Reshaping a minibinder against a RelE/ParE family toxin

The surface covered by this 84-residue minibinder combined a short strand with a broad helical face, and belonged to a type II toxin-antitoxin system RelE/ParE family toxin from Flavobacteriaceae. Every structure here was computed, and each binding outcome was judged from those models rather than measured.

Target sequence: MVEVVWRKLALKQLNEAYTFIKKDSLPAAEKVRDEIFDKAEALKLNPEIYPIDKYRKDNDGSVRAFEVYHYRIAYQITKSQIRILIVRHSKREPFKY

Starting binder: MKKVEKILDRLFRMFASAGDDDDEDEDYDEIINSILNNVEEELKNEFGKDYKEVMIKILKELIEEMPDYPGIEVFKEFLKKLES

A model of the two together, with the target as the first chain:
């Protein structure tokens, strides 16, 4: 059974995204956080639903990404896990990770 | 209570998957505290002055369901502050 796990960095970034949005709207912050979380958890049902992450250097096809609102969520499919790697604002995406 | 149940389910899934990984130098205690502070603020907005009882119940449930969780002392410290 493939399980979804969150890297410590990804948890930190999700919480930072929530905190940033909350400054303007608590309901919006909750909605974005919940949608990111729910979509990440649903990956266990269809890990390859989203396209391969083109920003990941030397990607062997195991790292994919989706977007919610203006956040990019990258994840890696392994034999036993779906590892949530980053949650970053799309305009701040590094050219390598 | 549907909102409380959703919050608790999210926290269980986020923290249950947590553990040592390849993210060096991340202060997991600080990350846990930041998440709990945000939950406290959510509960204040939803329940007003009654928020403490809800937060205490959430923390007790996390401690009961994950007794070997590496960050459990953070839950216990937060709980102690709310109950003091």
């Amino acid at each position: 059974m493939v399980e979804v796990v969150w890297r410590k960095l990804a948890l930190k970034q999700l919480n930072e995204a929530y905190t940033f949005i909350k400054k303007d709207s608590l309901p919006a912050a909750e909605k974005v956080r919940d949608e990111i979380f729910d979509k990440a958890e649903a990956l266990k049902l269809n890990p390859e639903i989203y396209p391969i992450d083109k920003y990941r250097k030397d990607n062997d096809g195991s790292v994919r990404a989706f977007e919610v609102y203006h956040y990019r969520i990258a994840y890696q499919i392994t034999k036993s896990q779906i590892r949530i790697l980053i949650v970053r604002h799309s305009k701040r995406e590094p050219f390598k990770y | 209570m549907k909102k409380v149940e959703k919050i608790l389910d999210r926290l269980f899934r986020m923290f249950a998957s947590a553990g040592d990984d390849d993210d060096e130098d991340e202060d997991y205690d600080e990350i846990i505290n930041s998440i709990l502070n945000n939950v406290e603020e959510e509960l204040k907005n939803e329940f007003g002055k009654d928020y403490k009882e809800v937060m205490i119940k959430i923390l007790k449930e996390l401690i009961e369901e994950m007794p070997d969780y590496p960050g459990i002392e953070v839950f216990k410290e937060f709980l102690k502050k709310l109950e003091s």

The binder's first helix lay against target V5, W6 and F37, its loop passed target K8, and its second helix ran from target K12 toward L26 and E30. Each step made one or more swaps in the baseline, the best design up to that point.

Step 1. Relative to the starting design, N38->I was predicted to bind far worse. The asparagine, in the second helix, had hydrogen-bonded to target N15, T19 and K22. Isoleucine still lay against target Y18 but could make none of those bonds, which probably explained the loss.

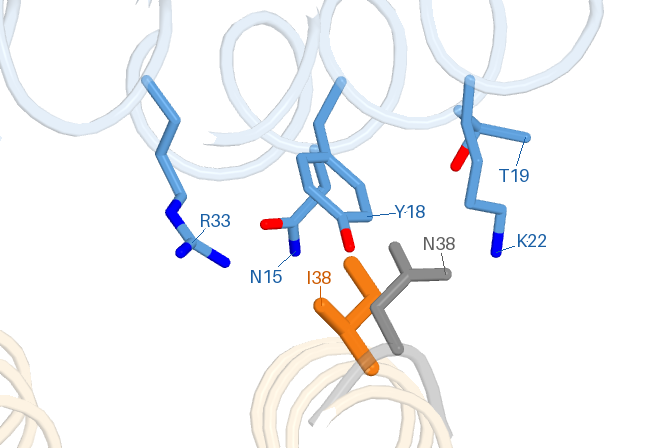
N38->I beside target N15, Y18, T19 and K22, with the old side chain gray, the new one orange and target residues blue. In every panel, a dashed line is a polar contact in that particular model; only those that persist from model to model count as bonds in the text.

Step 2. As I read the models, M14->L with E41->D was a gain for binding, and both entered the baseline. In the first helix, leucine kept methionine's contacts with target L11 and F37 and added target W6 and L14, filling out a hydrophobic patch. In the second, aspartate turned a glancing contact with target K22 into a salt bridge. Either could have been responsible.

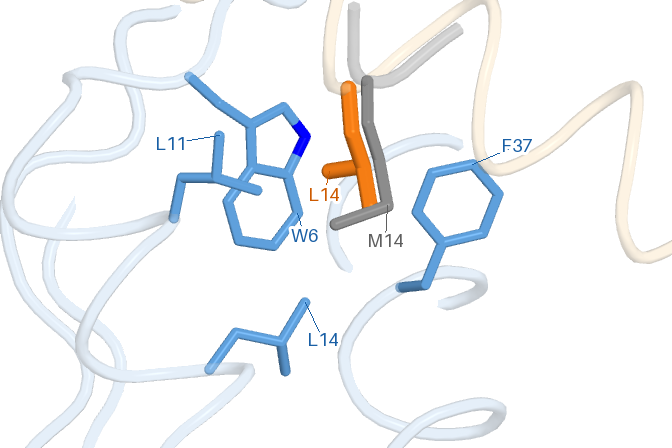
M14->L among target W6, L11, L14 and F37.

Step 3. K6->D, R10->H, D21->Q and E26->D yielded a binder expected to grip far less firmly than the baseline. It could not be placed reliably on the target, so its contacts were unknown. Binder R10 had paired with target D34, and the new aspartate at 6 may have been repelled by that same acid.

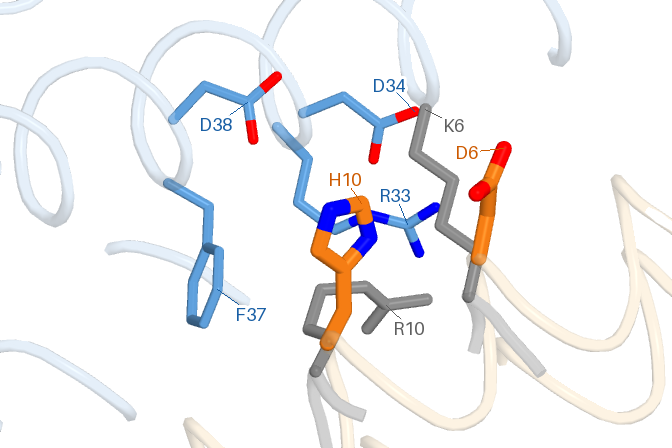
R10->H and K6->D near target R33, D34, F37 and D38.

Step 4. For the loop swap E26->Q, predicted affinity was similar to the baseline's. A salt bridge to target K12 became a hydrogen bond, and the glutamine settled against target K8. The negative charge seemed dispensable, but the swap was not kept.

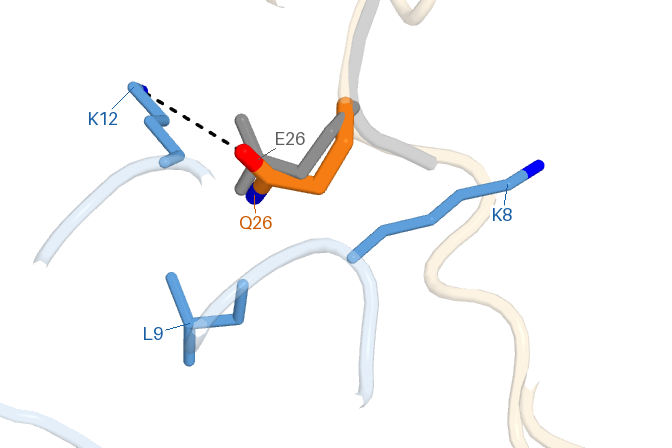
E26->Q beside target K8, L9 and K12.

Step 5. Against the baseline, L14->F, D21->S and S34->R were predicted to bind far worse. Phenylalanine met the same target residues as leucine, but binder I31 and I35 lost touch with target L11. Arginine gave up serine's hydrogen bond to target N15, and the new loop serine only grazed the surface. Blame could not be apportioned.

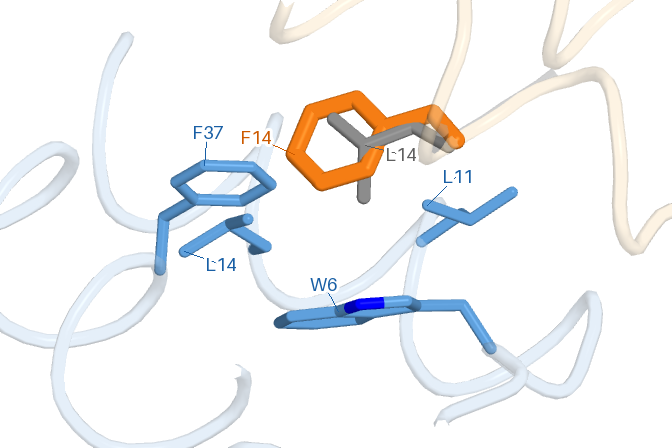
L14->F among target W6, L11, L14 and F37.

Step 6. To my eye, R13->D, D22->E and S34->H amounted to a large loss in modelled binding. No trustworthy pose emerged. Binder R13, in the first helix, had rested on target F37 and paired with target E41, so reversing its charge was a plausible cause, though unproven.

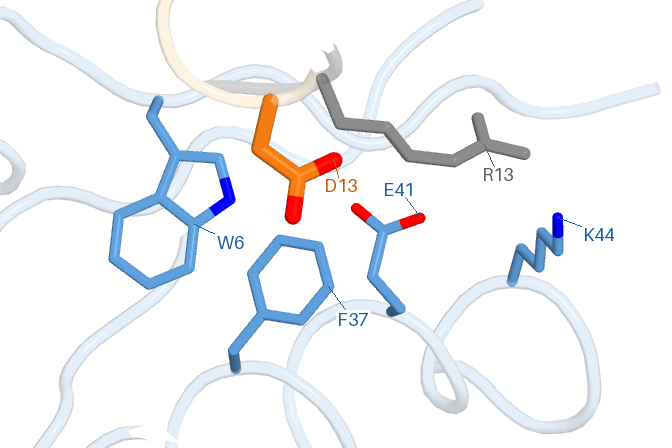
R13->D, laid onto the earlier design's pose, near target F37, E41 and K44.

Step 7. S34->G gave a binder predicted to hold on about as firmly as the baseline, which stayed unchanged. Glycine hydrogen-bonded to target N15 through its backbone, apparently making up for the missing serine hydroxyl.

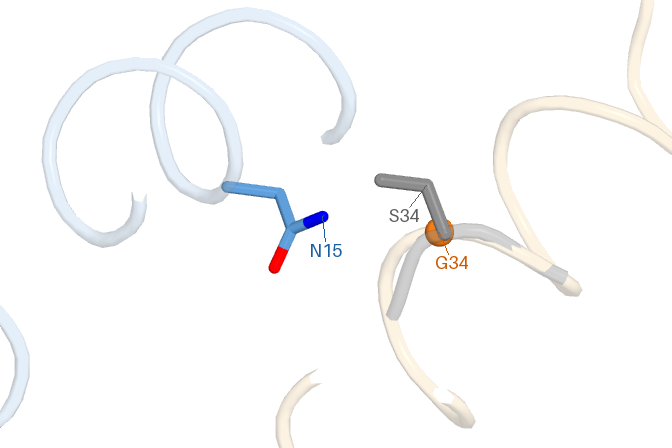
S34->G next to target N15.

Step 8. With S17->A, computed affinity was lower than the baseline's. Alanine still touched target V5, but the hydrogen bond to the backbone of target W6 disappeared. With no other swap involved, this suggested that the hydroxyl helped fasten the first helix to the target's strand.

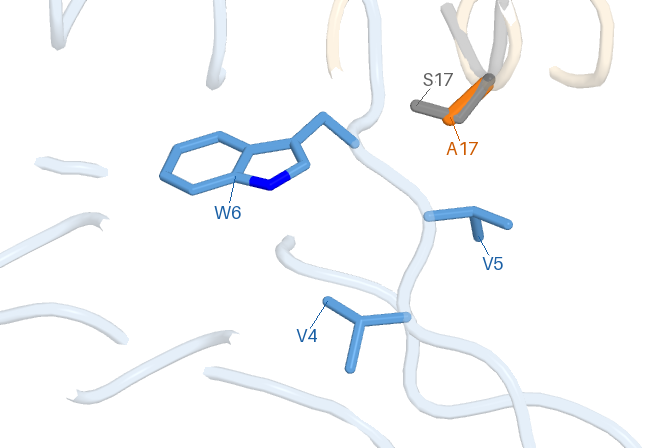
S17->A beside target V4, V5 and W6.

Step 9. Compared with the baseline, A18->P, E24->I and N45->M were predicted to bind about the same, and none was kept. The loop isoleucine reached target K8 and L9, methionine extended from target L26 to P27, and proline lost alanine's faint contacts. The added packing may have been unimportant or offset by the proline.

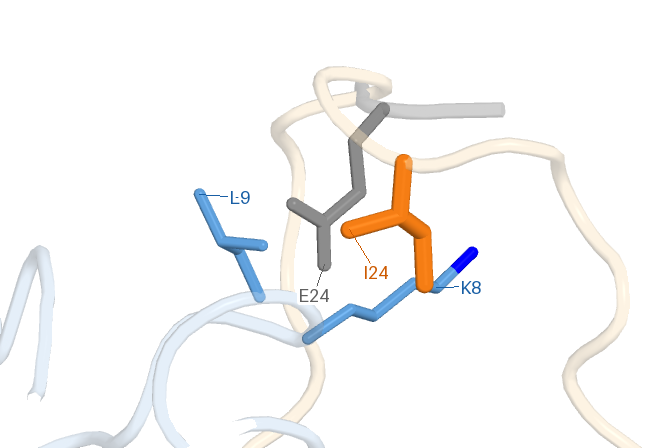
E24->I near target K8 and L9, with the old binder laid onto the new pose.

Step 10. On my reading, R13->H, S17->F and E42->W were a heavy loss for predicted binding. Histidine hydrogen-bonded to target E41 and the backbone of target V4, but lacked arginine's salt bridge and its packing on target F37. Phenylalanine lay on target E3 and V5 without serine's bond to the strand. Tryptophan, in the second helix, gave up a salt bridge to target R33. The new rings apparently did not repay the lost polar contacts.

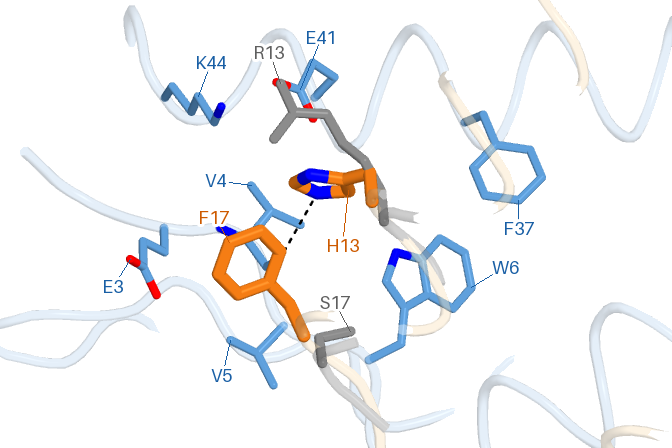
R13->H and S17->F near target E3, V5, W6, F37 and E41.

Step 11. R13->A with D21->Y produced a binder expected to grip less firmly than the baseline. Alanine still touched target F37 but could not pair with target E41, while the loop tyrosine found no stable partner. Since D21 had hardly engaged the target, the missing arginine seemed the likelier cause.

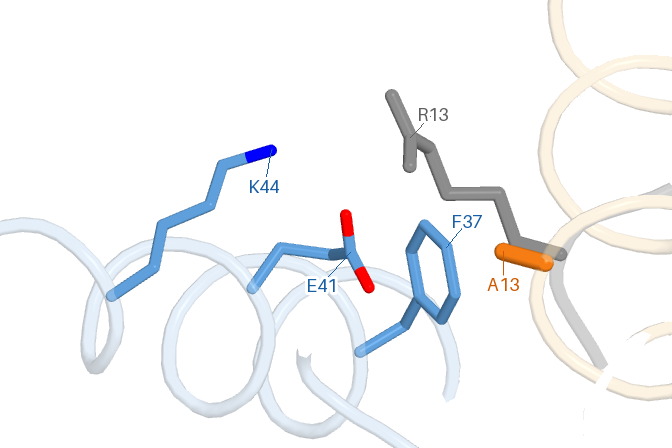
R13->A near target F37, E41 and K44.

Step 12. For L14->F alone, predicted affinity was far below the baseline's. As in step 5, the ring kept leucine's partners while binder I31 and I35 came away from target L11. I inferred that it was too bulky to let both binder helices close around that leucine.

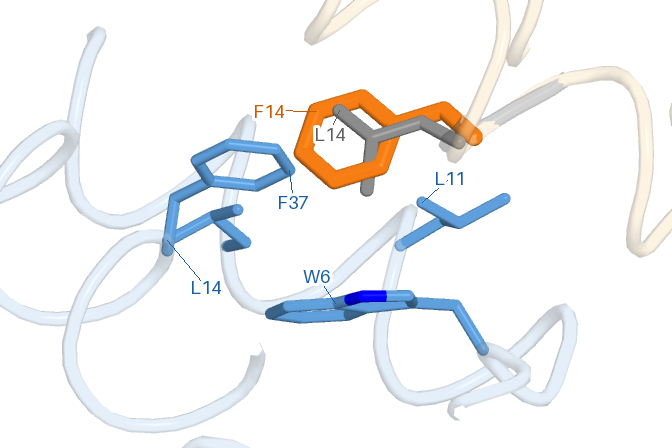
L14->F against target W6, L11, L14 and F37.

Step 13. Relative to the baseline, E26->L was predicted to bind better, and it was carried forward. The loop exchanged its salt bridge to target K12 for packing against target K8 and L9. Since glutamine had shown the charge to be expendable, the gain probably came from covering that exposed leucine and the lysine's aliphatic stem.

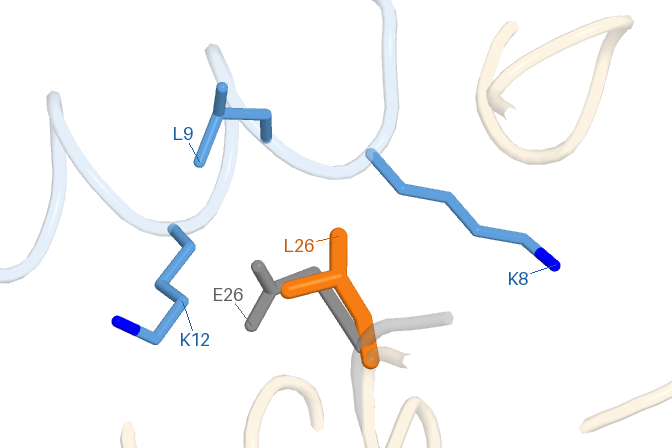
E26->L beside target K8, L9 and K12.

Step 14. I took L14->F, D22->E, I31->L and I35->V to be a loss for modelled binding. Phenylalanine no longer reached target W6 or L14, and glutamate lost the loop's hold on target R7 and L9. Leucine added target N15, but valine missed target L11, and binder R13 switched from target E41 to D38. Given step 12, I suspected the ring most.

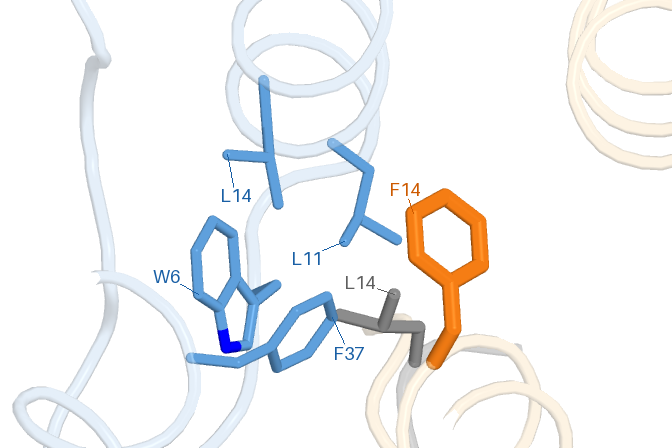
L14->F with target W6, L11, L14 and F37.

Step 15. S17->T, Y28->F, N45->Y and E46->H yielded a binder predicted to grip more firmly, and it became the baseline. Threonine preserved the hydrogen bond to the backbone of target W6, and phenylalanine stayed on target K8 and L11. Farther along the second helix, tyrosine covered target P27 as well as L26. Histidine replaced an unengaged acid and hydrogen-bonded to target E30, although binder K3 lost its salt bridge there. No swap could be credited separately.

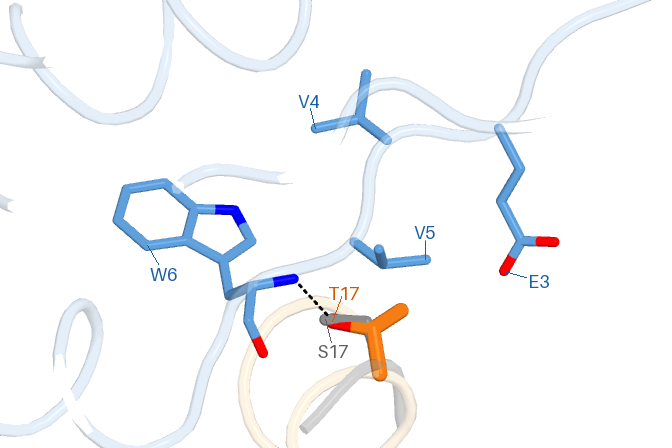
S17->T beside target E3, V4, V5 and W6.

Step 16. With R10->M and E42->K, computed affinity fell below the baseline's. Methionine kept arginine's packing on target R33 and F37, shedding both the like-charge contact with R33 and the salt bridge to target D34. Lysine reversed the charge relationships at 42, pairing with target E30 but now facing target R33 with a like charge.

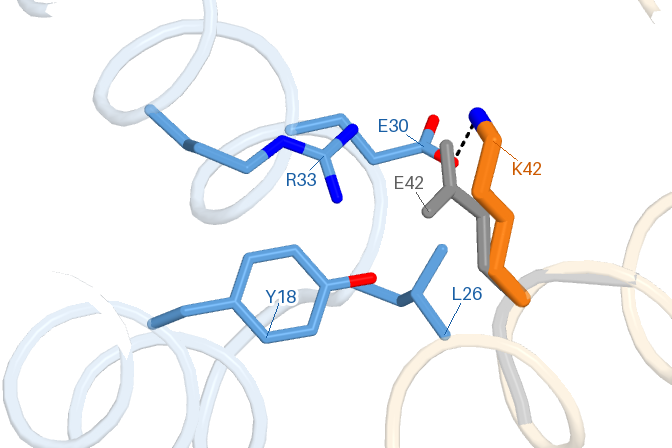
E42->K among target Y18, L26, E30 and R33.

Step 17. Against the baseline, R10->M, D22->P and I35->V were predicted to bind better, and all were kept. Methionine again lay on target R33 and F37, while binder K3 and K6 formed salt bridges with target E30 and D38, respectively. Valine retained target L11 and N15, and proline made no lasting contact. The gain could not be assigned to one swap, but it made E42->K the likelier culprit in step 16.

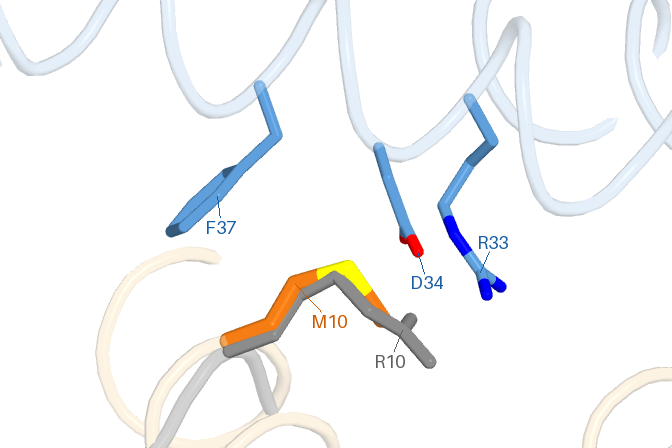
R10->M beside target R33, D34 and F37.

Step 18. As I saw it, E53->K made little difference to predicted binding, and it was not adopted. The position lay in the third helix, where neither side chain engaged the target.

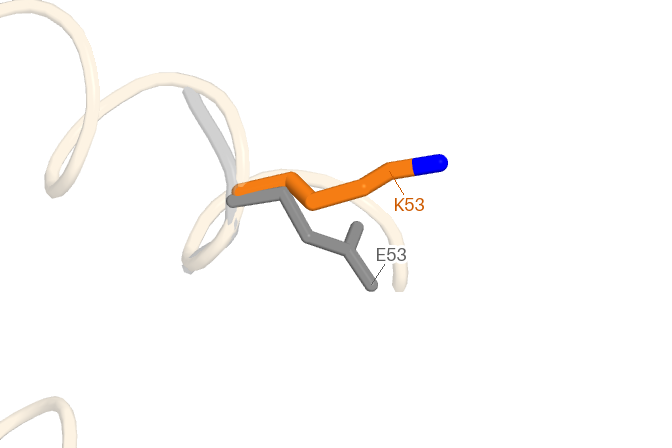
E53->K, with no target residue close enough to be drawn.

The best design was that of step 17, carrying R10->M, M14->L, S17->T, D22->P, E26->L, Y28->F, I35->V, E41->D, N45->Y and E46->H. Its interface was modelled with confidence, and it was predicted to bind far better than the start.

Final binder: MKKVEKILDMLFRLFATAGDDPDEDLDFDEIINSVLNNVEDELKYHFGKDYKEVMIKILKELIEEMPDYPGIEVFKEFLKKLES

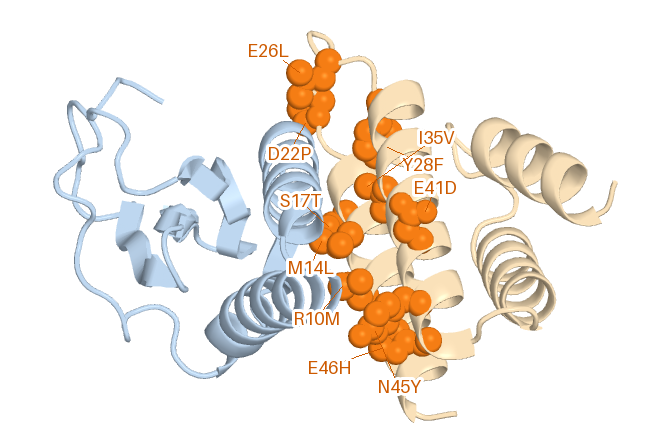
The final complex, with the target pale blue, the binder pale orange and side chains that differ from the start as orange spheres.

The predictions favored a snug hydrophobic center. Binder L14 fitted among target W6, L11, L14 and F37, while binder F28, I31 and V35 closed around target L11 and a leucine at binder 26 covered target K8 and L9.

Around that center, they favored matched polar groups: asparagine at binder 38 for target N15, T19 and K22, and a small hydroxyl side chain at 17 for the backbone of target W6. With less certainty, since these were changed only alongside other swaps, they favored arginine at binder 13 for target E41, aspartate at 41 for target K22 and glutamate at 42 for target R33. Binder M10, Y45 and H46 likewise arrived in groups. The clearest things to avoid were phenylalanine at binder 14 and loss of the hydrogen-bonding groups at 17 or 38, followed by charge reversal at 13 or 42.